Mutating a minibinder against an aldolase

The target is 2,4-dihydroxyhept-2-ene-1,7-dioic acid aldolase from Pseudomonadota, or possibly one domain of it.

Target sequence: MTTQTLTATSIANIRTEKARGYLIQLCKHFAHKIDATFADNKGRIAFGAGVCELNAEDENILIAQVSTANETQLTTLEDVVERHLKRFALKEELSVQWVRD

Starting binder, 87 residues: QEYDFLRSNENVSALWIDEEEGIAEVRIRALNGGYWVFGEVKVDIKKGTAEIFAAYESYEDLENDDNPISISGIEYDADAVLELALQ

Predicted complex (target, then binder):
């Protein structure tokens, strides 16, 4: 259990037919160095600055939620998640629009 | 600490292989104009395809996901990547 309060939250709903594939790729990519797991159609990556939660229950939408202690860290995690997804997405242009609380 | 490629004569190294999902991520190195370049390749095991999706000028940059370079024109042994992912 973290003692850090993660009050800054941002969510992106990313339309793609490869939602599950990107969820798995993102989790597996980080799993060798940080706590990153997935089960079924949900994933969780525990970055040092905060947490990214992933949902691909709708095969056509990847939902990414990042939560951090402050807005500066939130901007950093949004960037980390977004740039990796865009690297994975060689054959499509992902539209990533973060909506903050 | 030592980089995987500097400790071996291999130009490919699997980061992870997921047999249930039929996918893998493989790291590569290649000489490009006298310099090592390092890449990340996604493998679709069921289709037998390999696609480079990121490249870097150093193994440290690859490990840190920093300072990517263009993937255009990077030549690597795709058959070696596929063979590794099937093992």
């Amino acid at each position: 259990m973290t003692t850090q309060t993660l009050t800054a939250t941002s969510i992106a709903n990313i339309r793609t037919e490869k939602a599950r594939g990107y969820l798995i790729q993102l989790c597996k990519h980080f799993a060798h160095k940080i706590d990153a797991t997935f089960a079924d159609n949900k994933g969780r990556i525990a970055f040092g600055a905060g947490v990214c939660e992933l949902n691909a229950e709708d095969e056509n939408i990847l939902i990414a939620q990042v939560s951090t202690a402050n807005e500066t860290q939130l901007t950093t995690l949004e960037d980390v998640v977004e740039r990796h997804l865009k690297r994975f997405a060689l054959k499509e242009e992902l539209s990533v629009q973060w909506v903050r609380d | 600490q030592e980089y995987d490629f500097l400790r071996s004569n291999e130009n490919v190294s699997a980061l992870w292989i997921d047999e249930e999902e039929g996918i893998a991520e493989v790291r590569i190195r290649a000489l490009n104009g006298g310099y090592w370049v390092f890449g990340e390749v996604k493998v679709d095991i069921k289709k037998g395809t390999a696609e480079i999706f990121a490249a870097y000028e150093s193994y440290e940059d690859l490990e840190n996901d920093d300072n990517p370079i263009s993937i255009s024109g990077i030549e690597y042994d795709a058959d070696a990547v596929l063979e590794l992912a099937l093992q």

Every structure and every effect on binding here is a computed prediction, not a measurement.

Might you tell me whether mutating the binder's Glu25 to Trp and Phe53 to Ile weakens binding? Yes, it is predicted to be far weaker. Glu25, on the second strand, hydrogen bonds to the target's His29, while Phe53, on the fourth, rests against the target's Arg87, Phe88 and Leu90. The variant cannot be placed reliably on the target. Losing either the carboxylate or the flat ring could be responsible.

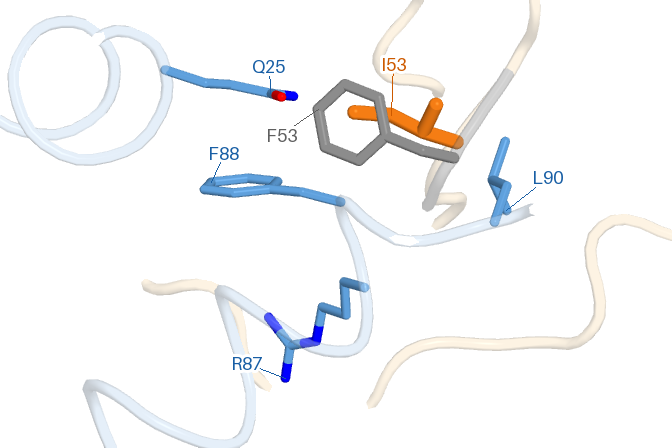
Phe53 to Ile, overlaid on the earlier pose near the target's Arg87, Phe88 and Leu90, with the old side chain gray, the new one orange and target residues blue. In every panel, a dashed line is a polar contact in that particular model; only those that persist from model to model count as bonds in the text.

A quick check on Phe53 to Met with Asp65 to Ala: gain, loss or wash? A large predicted loss. The binder's loop residue Asp65 hydrogen bonds to the target's His29 and His84 and forms a salt bridge with its Lys33. Alanine's methyl can do none of this, and methionine lacks Phe53's ring. With no dependable pose for the variant, we cannot divide the blame.

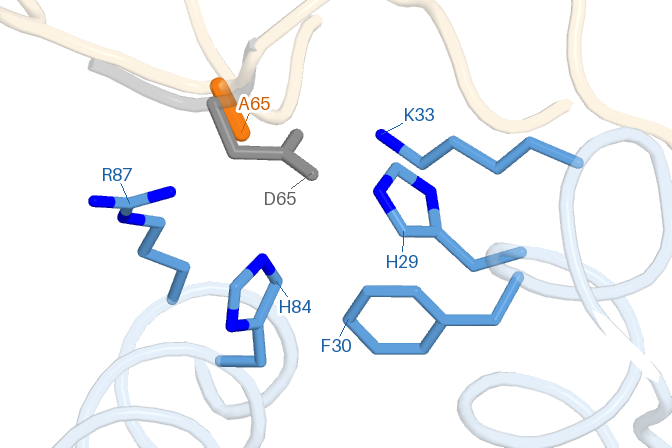
Asp65 to Ala, overlaid on the earlier pose near the target's His29, Lys33, His84 and Arg87.

Do Trp16 to Asp and Arg27 to Lys make a weaker binder? Yes, far weaker in the prediction. Trp16, on the binder's first strand, lies against the target's Gln25 and Lys28, and Arg27, on the second, hydrogen bonds to the target's His32. Aspartate gives up a broad surface, while lysine keeps the charge but changes the hydrogen bonding geometry. Either might matter, and the new contacts are unknown because the pose is uncertain.

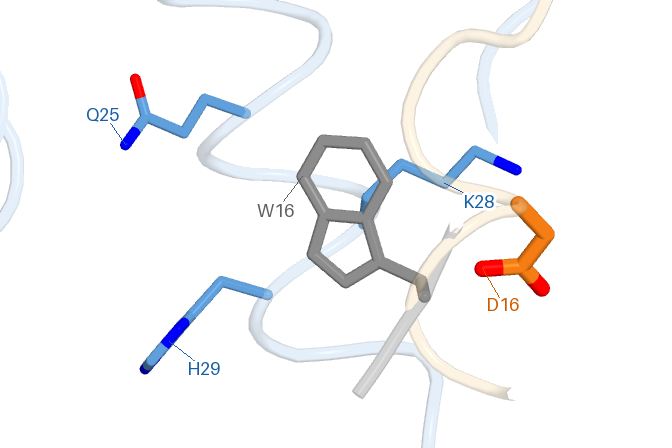
Trp16 to Asp, overlaid on the earlier pose near the target's Gln25, Lys28 and His29.

I wonder whether Phe53 to Tyr, on its own, weakens the binder? Yes, the computed drop is large. Tyrosine meets the same target residues as phenylalanine, Arg87, Phe88 and Leu90, so the contacts do not explain it. Perhaps the added hydroxyl is costly to accommodate beside this largely nonpolar patch.

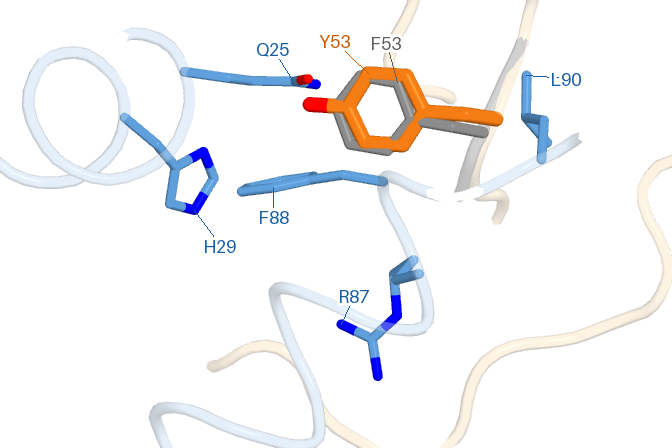
Phe53 to Tyr, with the target's Arg87, Phe88 and Leu90.

What about Ile52 to Leu with Tyr56 to Ile: gain, loss or wash? A large loss is predicted. Both sit on the binder's fourth strand, where Ile52 only grazes the target's Leu90 and Tyr56 hydrogen bonds to its Arg87. No trustworthy pose emerges. Isoleucine has no hydroxyl for that bond, but the change at 52 could also disturb the strand.

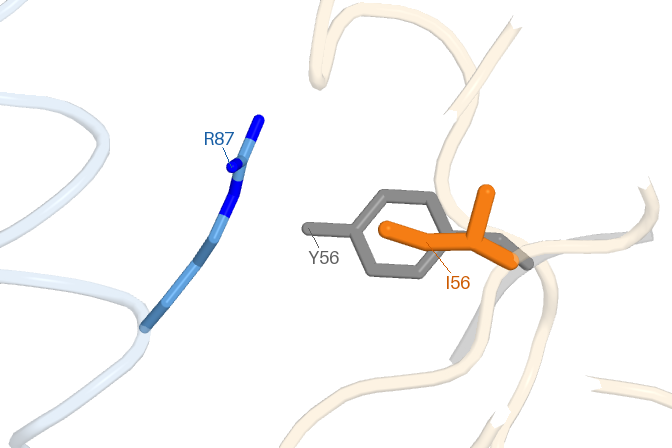
Tyr56 to Ile, overlaid on the earlier pose near the target's Arg87.

Do Phe53 to Trp and Ile71 to Val weaken binding? Yes, greatly, according to the prediction. Tryptophan may be too bulky for Phe53's place against the target's Arg87, Phe88 and Leu90. Valine also shortens a binder loop residue that just reaches the target's Leu90. The variant's placement is unreliable, and neither mutation can be singled out.

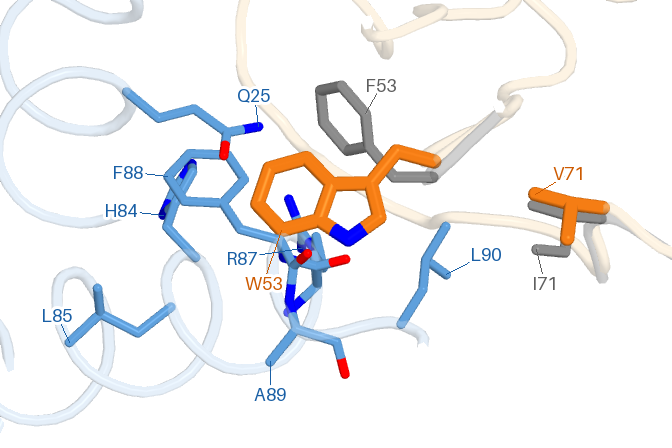
Phe53 to Trp and Ile71 to Val, overlaid on the earlier pose near the target's Arg87, Phe88 and Leu90.

Could you tell me whether Trp16 to Leu gives a weaker binder? Yes, a much weaker one is expected. This single mutation leaves no convincing pose. Leucine is still hydrophobic, so greasiness alone seems insufficient: the target's Gln25 and the long side chain of its Lys28 probably need the broad indole face to lie against.

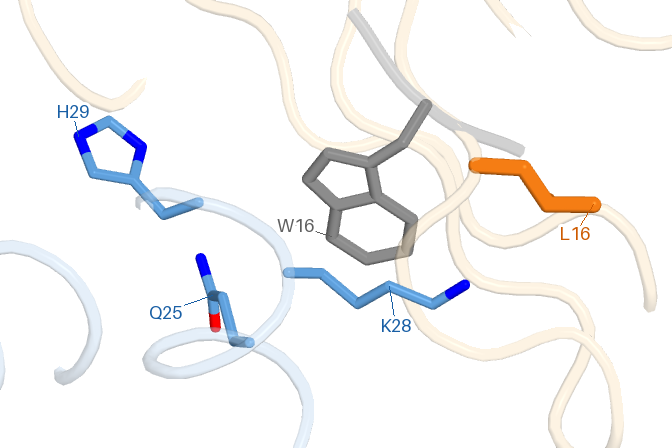
Trp16 to Leu, overlaid on the earlier pose near the target's Gln25, Lys28 and His29.

Is Ile52 to Lys a gain, a loss or a wash? A large modelled loss. Ile52's glancing contact with the target's Leu90 hardly explains why the binder can no longer be placed with confidence. Neighboring side chains on a strand point opposite ways, so Ile52 may face the binder's core and support Phe53 from behind, a job sensitive to both shape and charge.

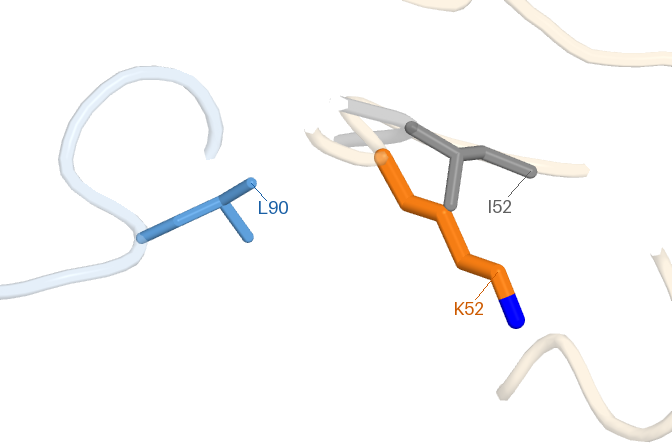
Ile52 to Lys, overlaid on the earlier pose near the target's Leu90.

Do Glu25 to Val and Glu63 to Asn make a weaker binder? Yes, predicted binding falls steeply. Valine cannot replace Glu25's hydrogen bond to the target's His29. Glu63, on the binder's second helix, has a backbone hydrogen bond with the target's Lys33, which asparagine might in principle keep. That points tentatively to position 25, but the mutations come together and the resulting pose is uncertain.

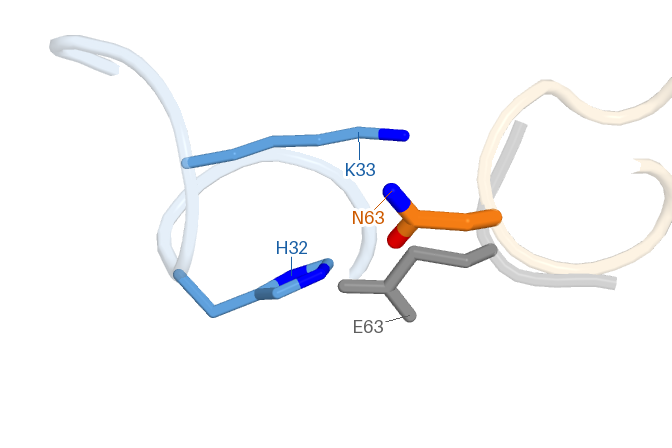
Glu63 to Asn, overlaid on the earlier pose near the target's His32 and Lys33.

Might Glu19 to Lys with Lys42 to Asn weaken the binder? Not weaker; it is predicted to be stronger, in fact. Loop position 19 has no lasting target contact either way. On the third strand, Asn42 keeps the lysine's hydrogen bond to the target's Gln25 without lying against it. Elsewhere, the binder's Asp65 gains salt bridges to the target's Arg83 and Arg87 and loses its hydrogen bond to His29, while the binder's Arg27 and Tyr56 lose theirs to the target's His32 and Arg87. A shorter, neutral side chain may let the binder settle differently on this positively charged face, though neither mutation can take the credit alone. Both are carried forward in the new running best.

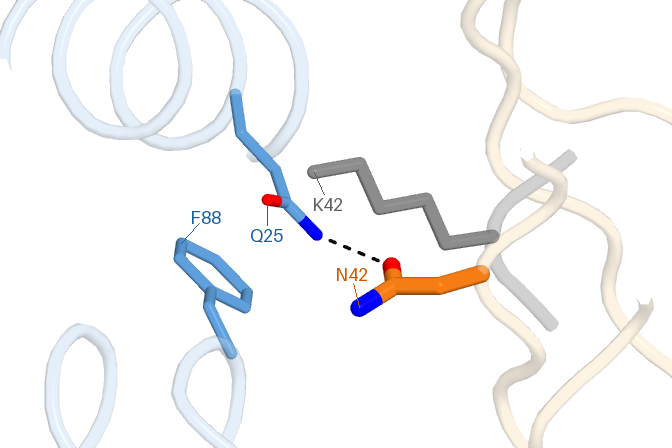
Lys42 to Asn, with the target's Gln25 and Phe88.

A quick check on Glu51 to Ser: gain, loss or wash? A predicted gain. On the binder's fourth strand, Glu51 leans on the target's Leu90 and forms a salt bridge with its Lys91, whereas serine merely brushes Leu90. The lost contacts do not explain an improvement. Possibly an exposed salt bridge is worth little, and a small neutral residue sits more easily beside leucine. Ser51 joins the running best.

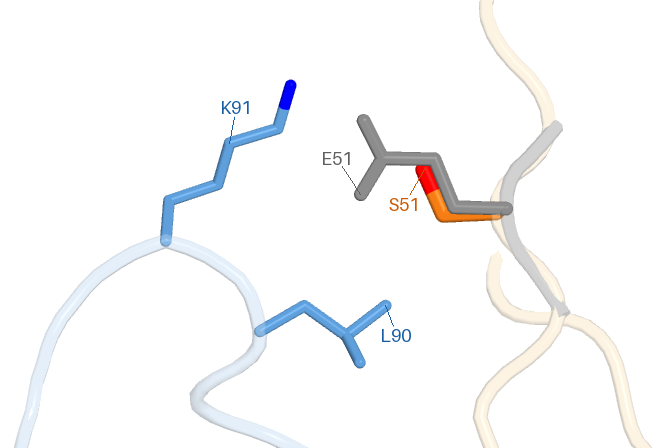
Glu51 to Ser, with the target's Leu90 and Lys91.

Do Lys47 to Glu and Phe53 to Tyr weaken the running best? Yes, it is computed to be weaker. Binder loop position 47, previously without a steady contact, now forms a salt bridge with the target's Lys91. Tyr53 keeps the ring's contacts and adds a hydrogen bond to the target's His29. These additions do not account for the decline, and tyrosine's earlier showing makes it the likelier cause.

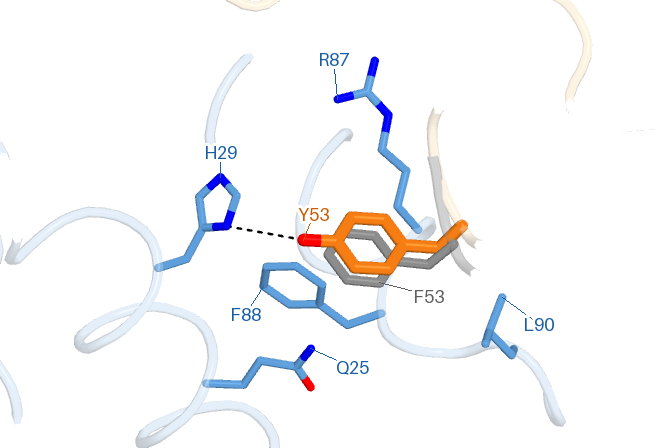
Phe53 to Tyr, with the target's His29, Arg87, Phe88 and Leu90.

I wonder whether Phe53 to Tyr alone weakens the present running best? Yes, by a large predicted margin. The ring still rests on the target's Arg87, Phe88 and Leu90, here without the bond to His29. The hydroxyl has now been costly in two backgrounds, which suggests a real preference for phenylalanine that the contacts alone do not reveal.

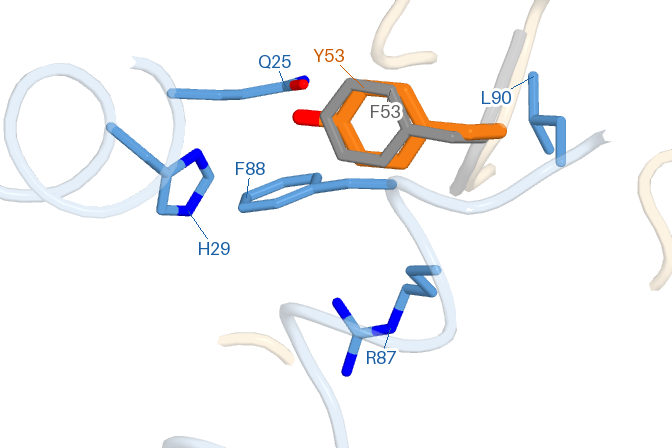
Phe53 to Tyr, with the target's Gln25, Arg87, Phe88 and Leu90.

And Ala24 to Gly: gain, loss or wash? A loss, as modelled. Neither residue holds a contact with the target from this spot on the second strand. Elsewhere, the binder's Asp18 loses its salt bridge to the target's Lys28, while the binder's Phe53 and Glu75 pick up the target's His29 and Lys91, respectively. Glycine may loosen the strand and so shift the binding face.

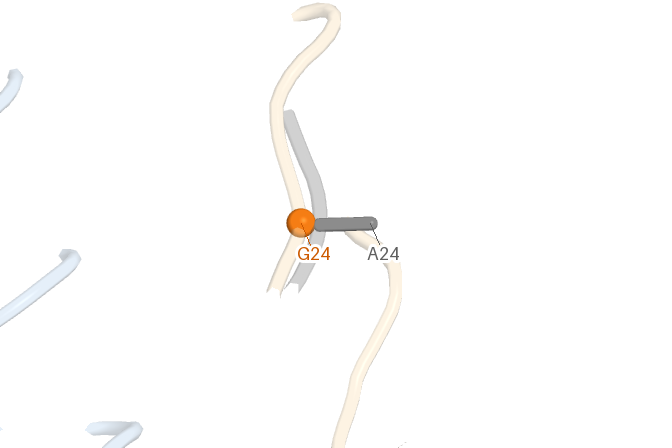
Ala24 to Gly, with no target residue close enough to draw.

Do Asn9 to Lys and Ser51 to Glu make a weaker binder? Yes, the prediction is weaker. Loop position 9 has no steady target contact before or after, and Glu51 recovers its contacts with the target's Leu90 and Lys91. The binder's Tyr56 and Asp65 regain the target's Arg87 and His84, respectively, while its Ile23 leaves the target's Ile24. The result agrees with the earlier preference for serine, although Lys9 may contribute.

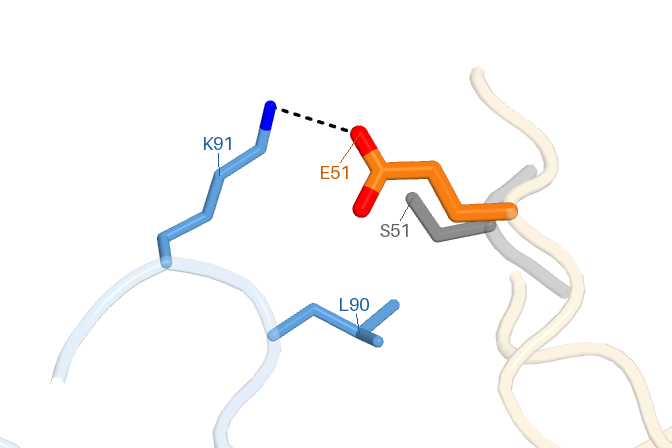
Ser51 to Glu, with the target's Leu90 and Lys91.

Could you tell me whether Gly33 to Asn weakens binding? Not weaker, just about equivalent in the prediction. This binder loop position makes no persistent target contact with either residue, and asparagine often tolerates the backbone shapes that glycine adopts. The running best keeps Gly33.

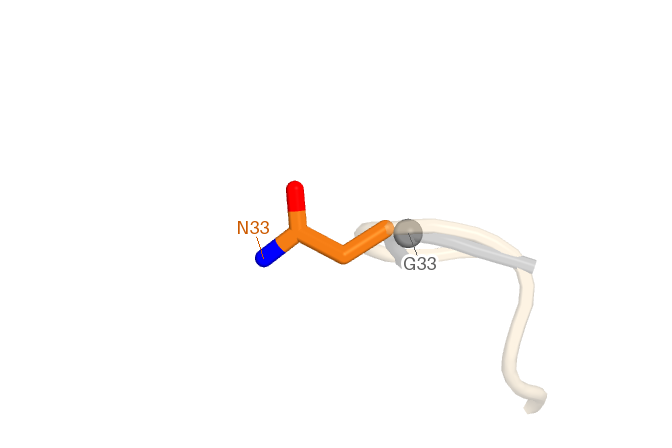
Gly33 to Asn, with no target residue near enough to show.

Are Ala14 to Pro and Phe53 to Tyr a gain, a loss or a wash? A large computed loss. Position 14 has no steady target contact either way, though proline could distort the binder's first strand. Tyr53 keeps the ring's usual partners and hydrogen bonds to the target's His29. Since tyrosine alone already causes a large drop, we cannot tell what proline adds.

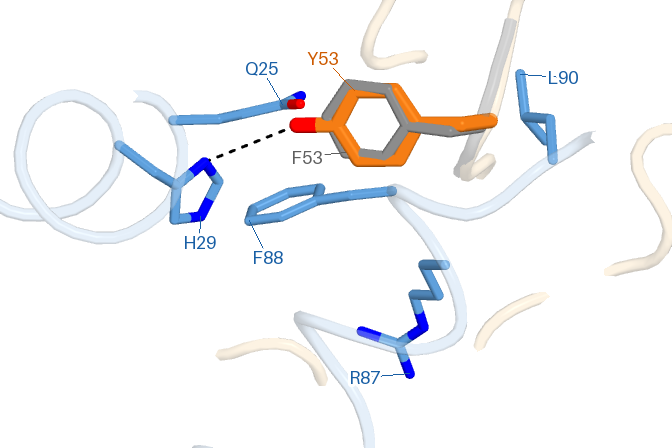
Phe53 to Tyr, with the target's His29, Arg87, Phe88 and Leu90.

Does Lys47 to Glu by itself make a weaker binder? No, predicted binding is about unchanged. Where lysine had no steady partner, glutamate forms a salt bridge with the target's Lys91, apparently to little benefit. This supports blaming tyrosine for the decline when the two were paired. The running best keeps Lys47.

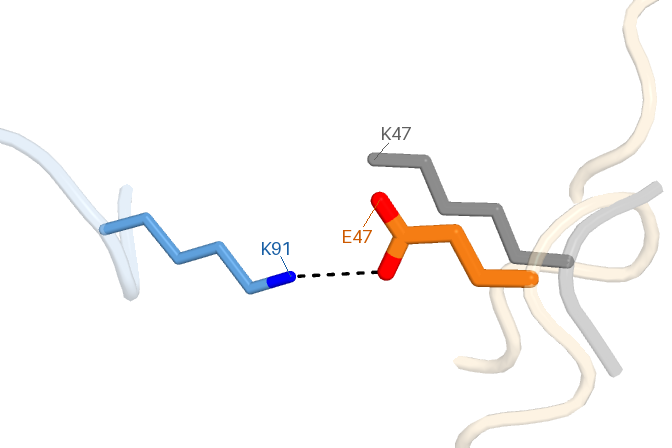
Lys47 to Glu, with the target's Lys91.

Might Asp18 to Gly weaken the binder? Yes, it is expected to be far weaker. Asp18, on the first strand, forms a salt bridge with the target's Lys28, the same residue that the binder's Trp16 lies against. The glycine variant has no reliable pose. It removes the charge and may also slacken the strand, and either could explain the loss.

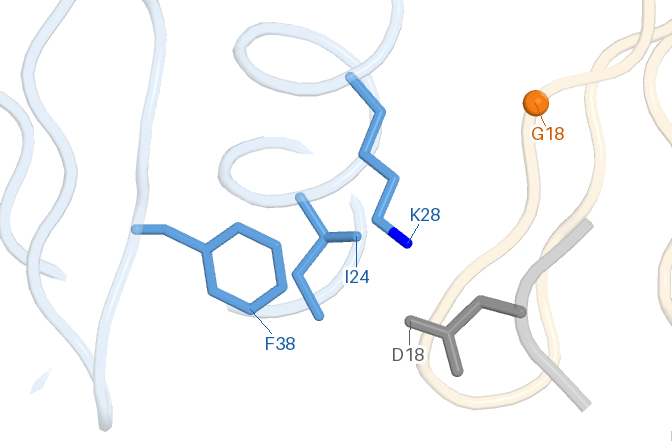
Asp18 to Gly, overlaid on the earlier pose near the target's Ile24, Lys28 and Phe38.

The best design overall carries Glu19 to Lys, Lys42 to Asn and Glu51 to Ser. It is predicted to bind better than the starting design, and its interface is modelled with confidence.

Final binder: QEYDFLRSNENVSALWIDKEEGIAEVRIRALNGGYWVFGEVNVDIKKGTASIFAAYESYEDLENDDNPISISGIEYDADAVLELALQ

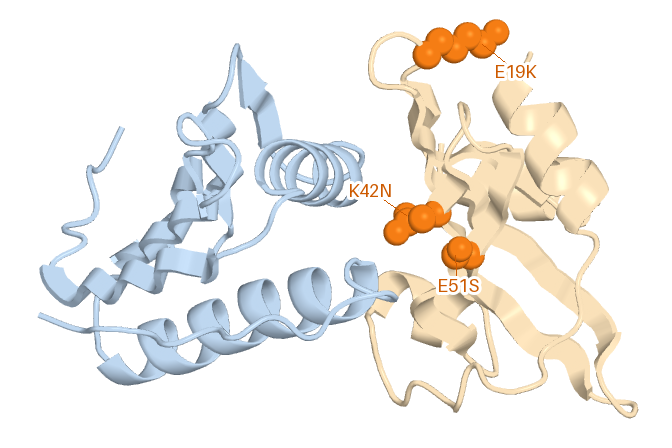
The whole final complex, with the target pale blue, the binder pale orange and the side chains that differ from the start as orange spheres.

So what does this target want from a binder? The predictions favor phenylalanine at binder position 53 against the target's Arg87, Phe88 and Leu90, tryptophan at 16 across its Gln25 and Lys28, and aspartate at 18 paired with Lys28. They also favor keeping Ile52 and Ala24, probably to support the strands. Single mutations back each of these choices.

The modelled interface also uses acidic binder side chains: Glu21 at the target's Arg20, Glu25 at its His29, and Asp65 at its Arg83 and Arg87. The binder's Leu15 meets the target's His29 and His32, and its Ile23 meets Ile24, both offering nonpolar surface. These positions were changed only in pairs or not at all, so their requirements are less certain. Small neutral polar residues are favored at binder position 51 and, more tentatively, at 42, facing the target's Gln25.

The predictions argue against a hydroxyl on the ring at 53, a smaller side chain at 16, a positive charge at 52 and glycine at 18 or 24. Nor do they reward a salt bridge to the target's Lys91: adding one from position 47 changes little, and the design improves when the one from 51 is given up.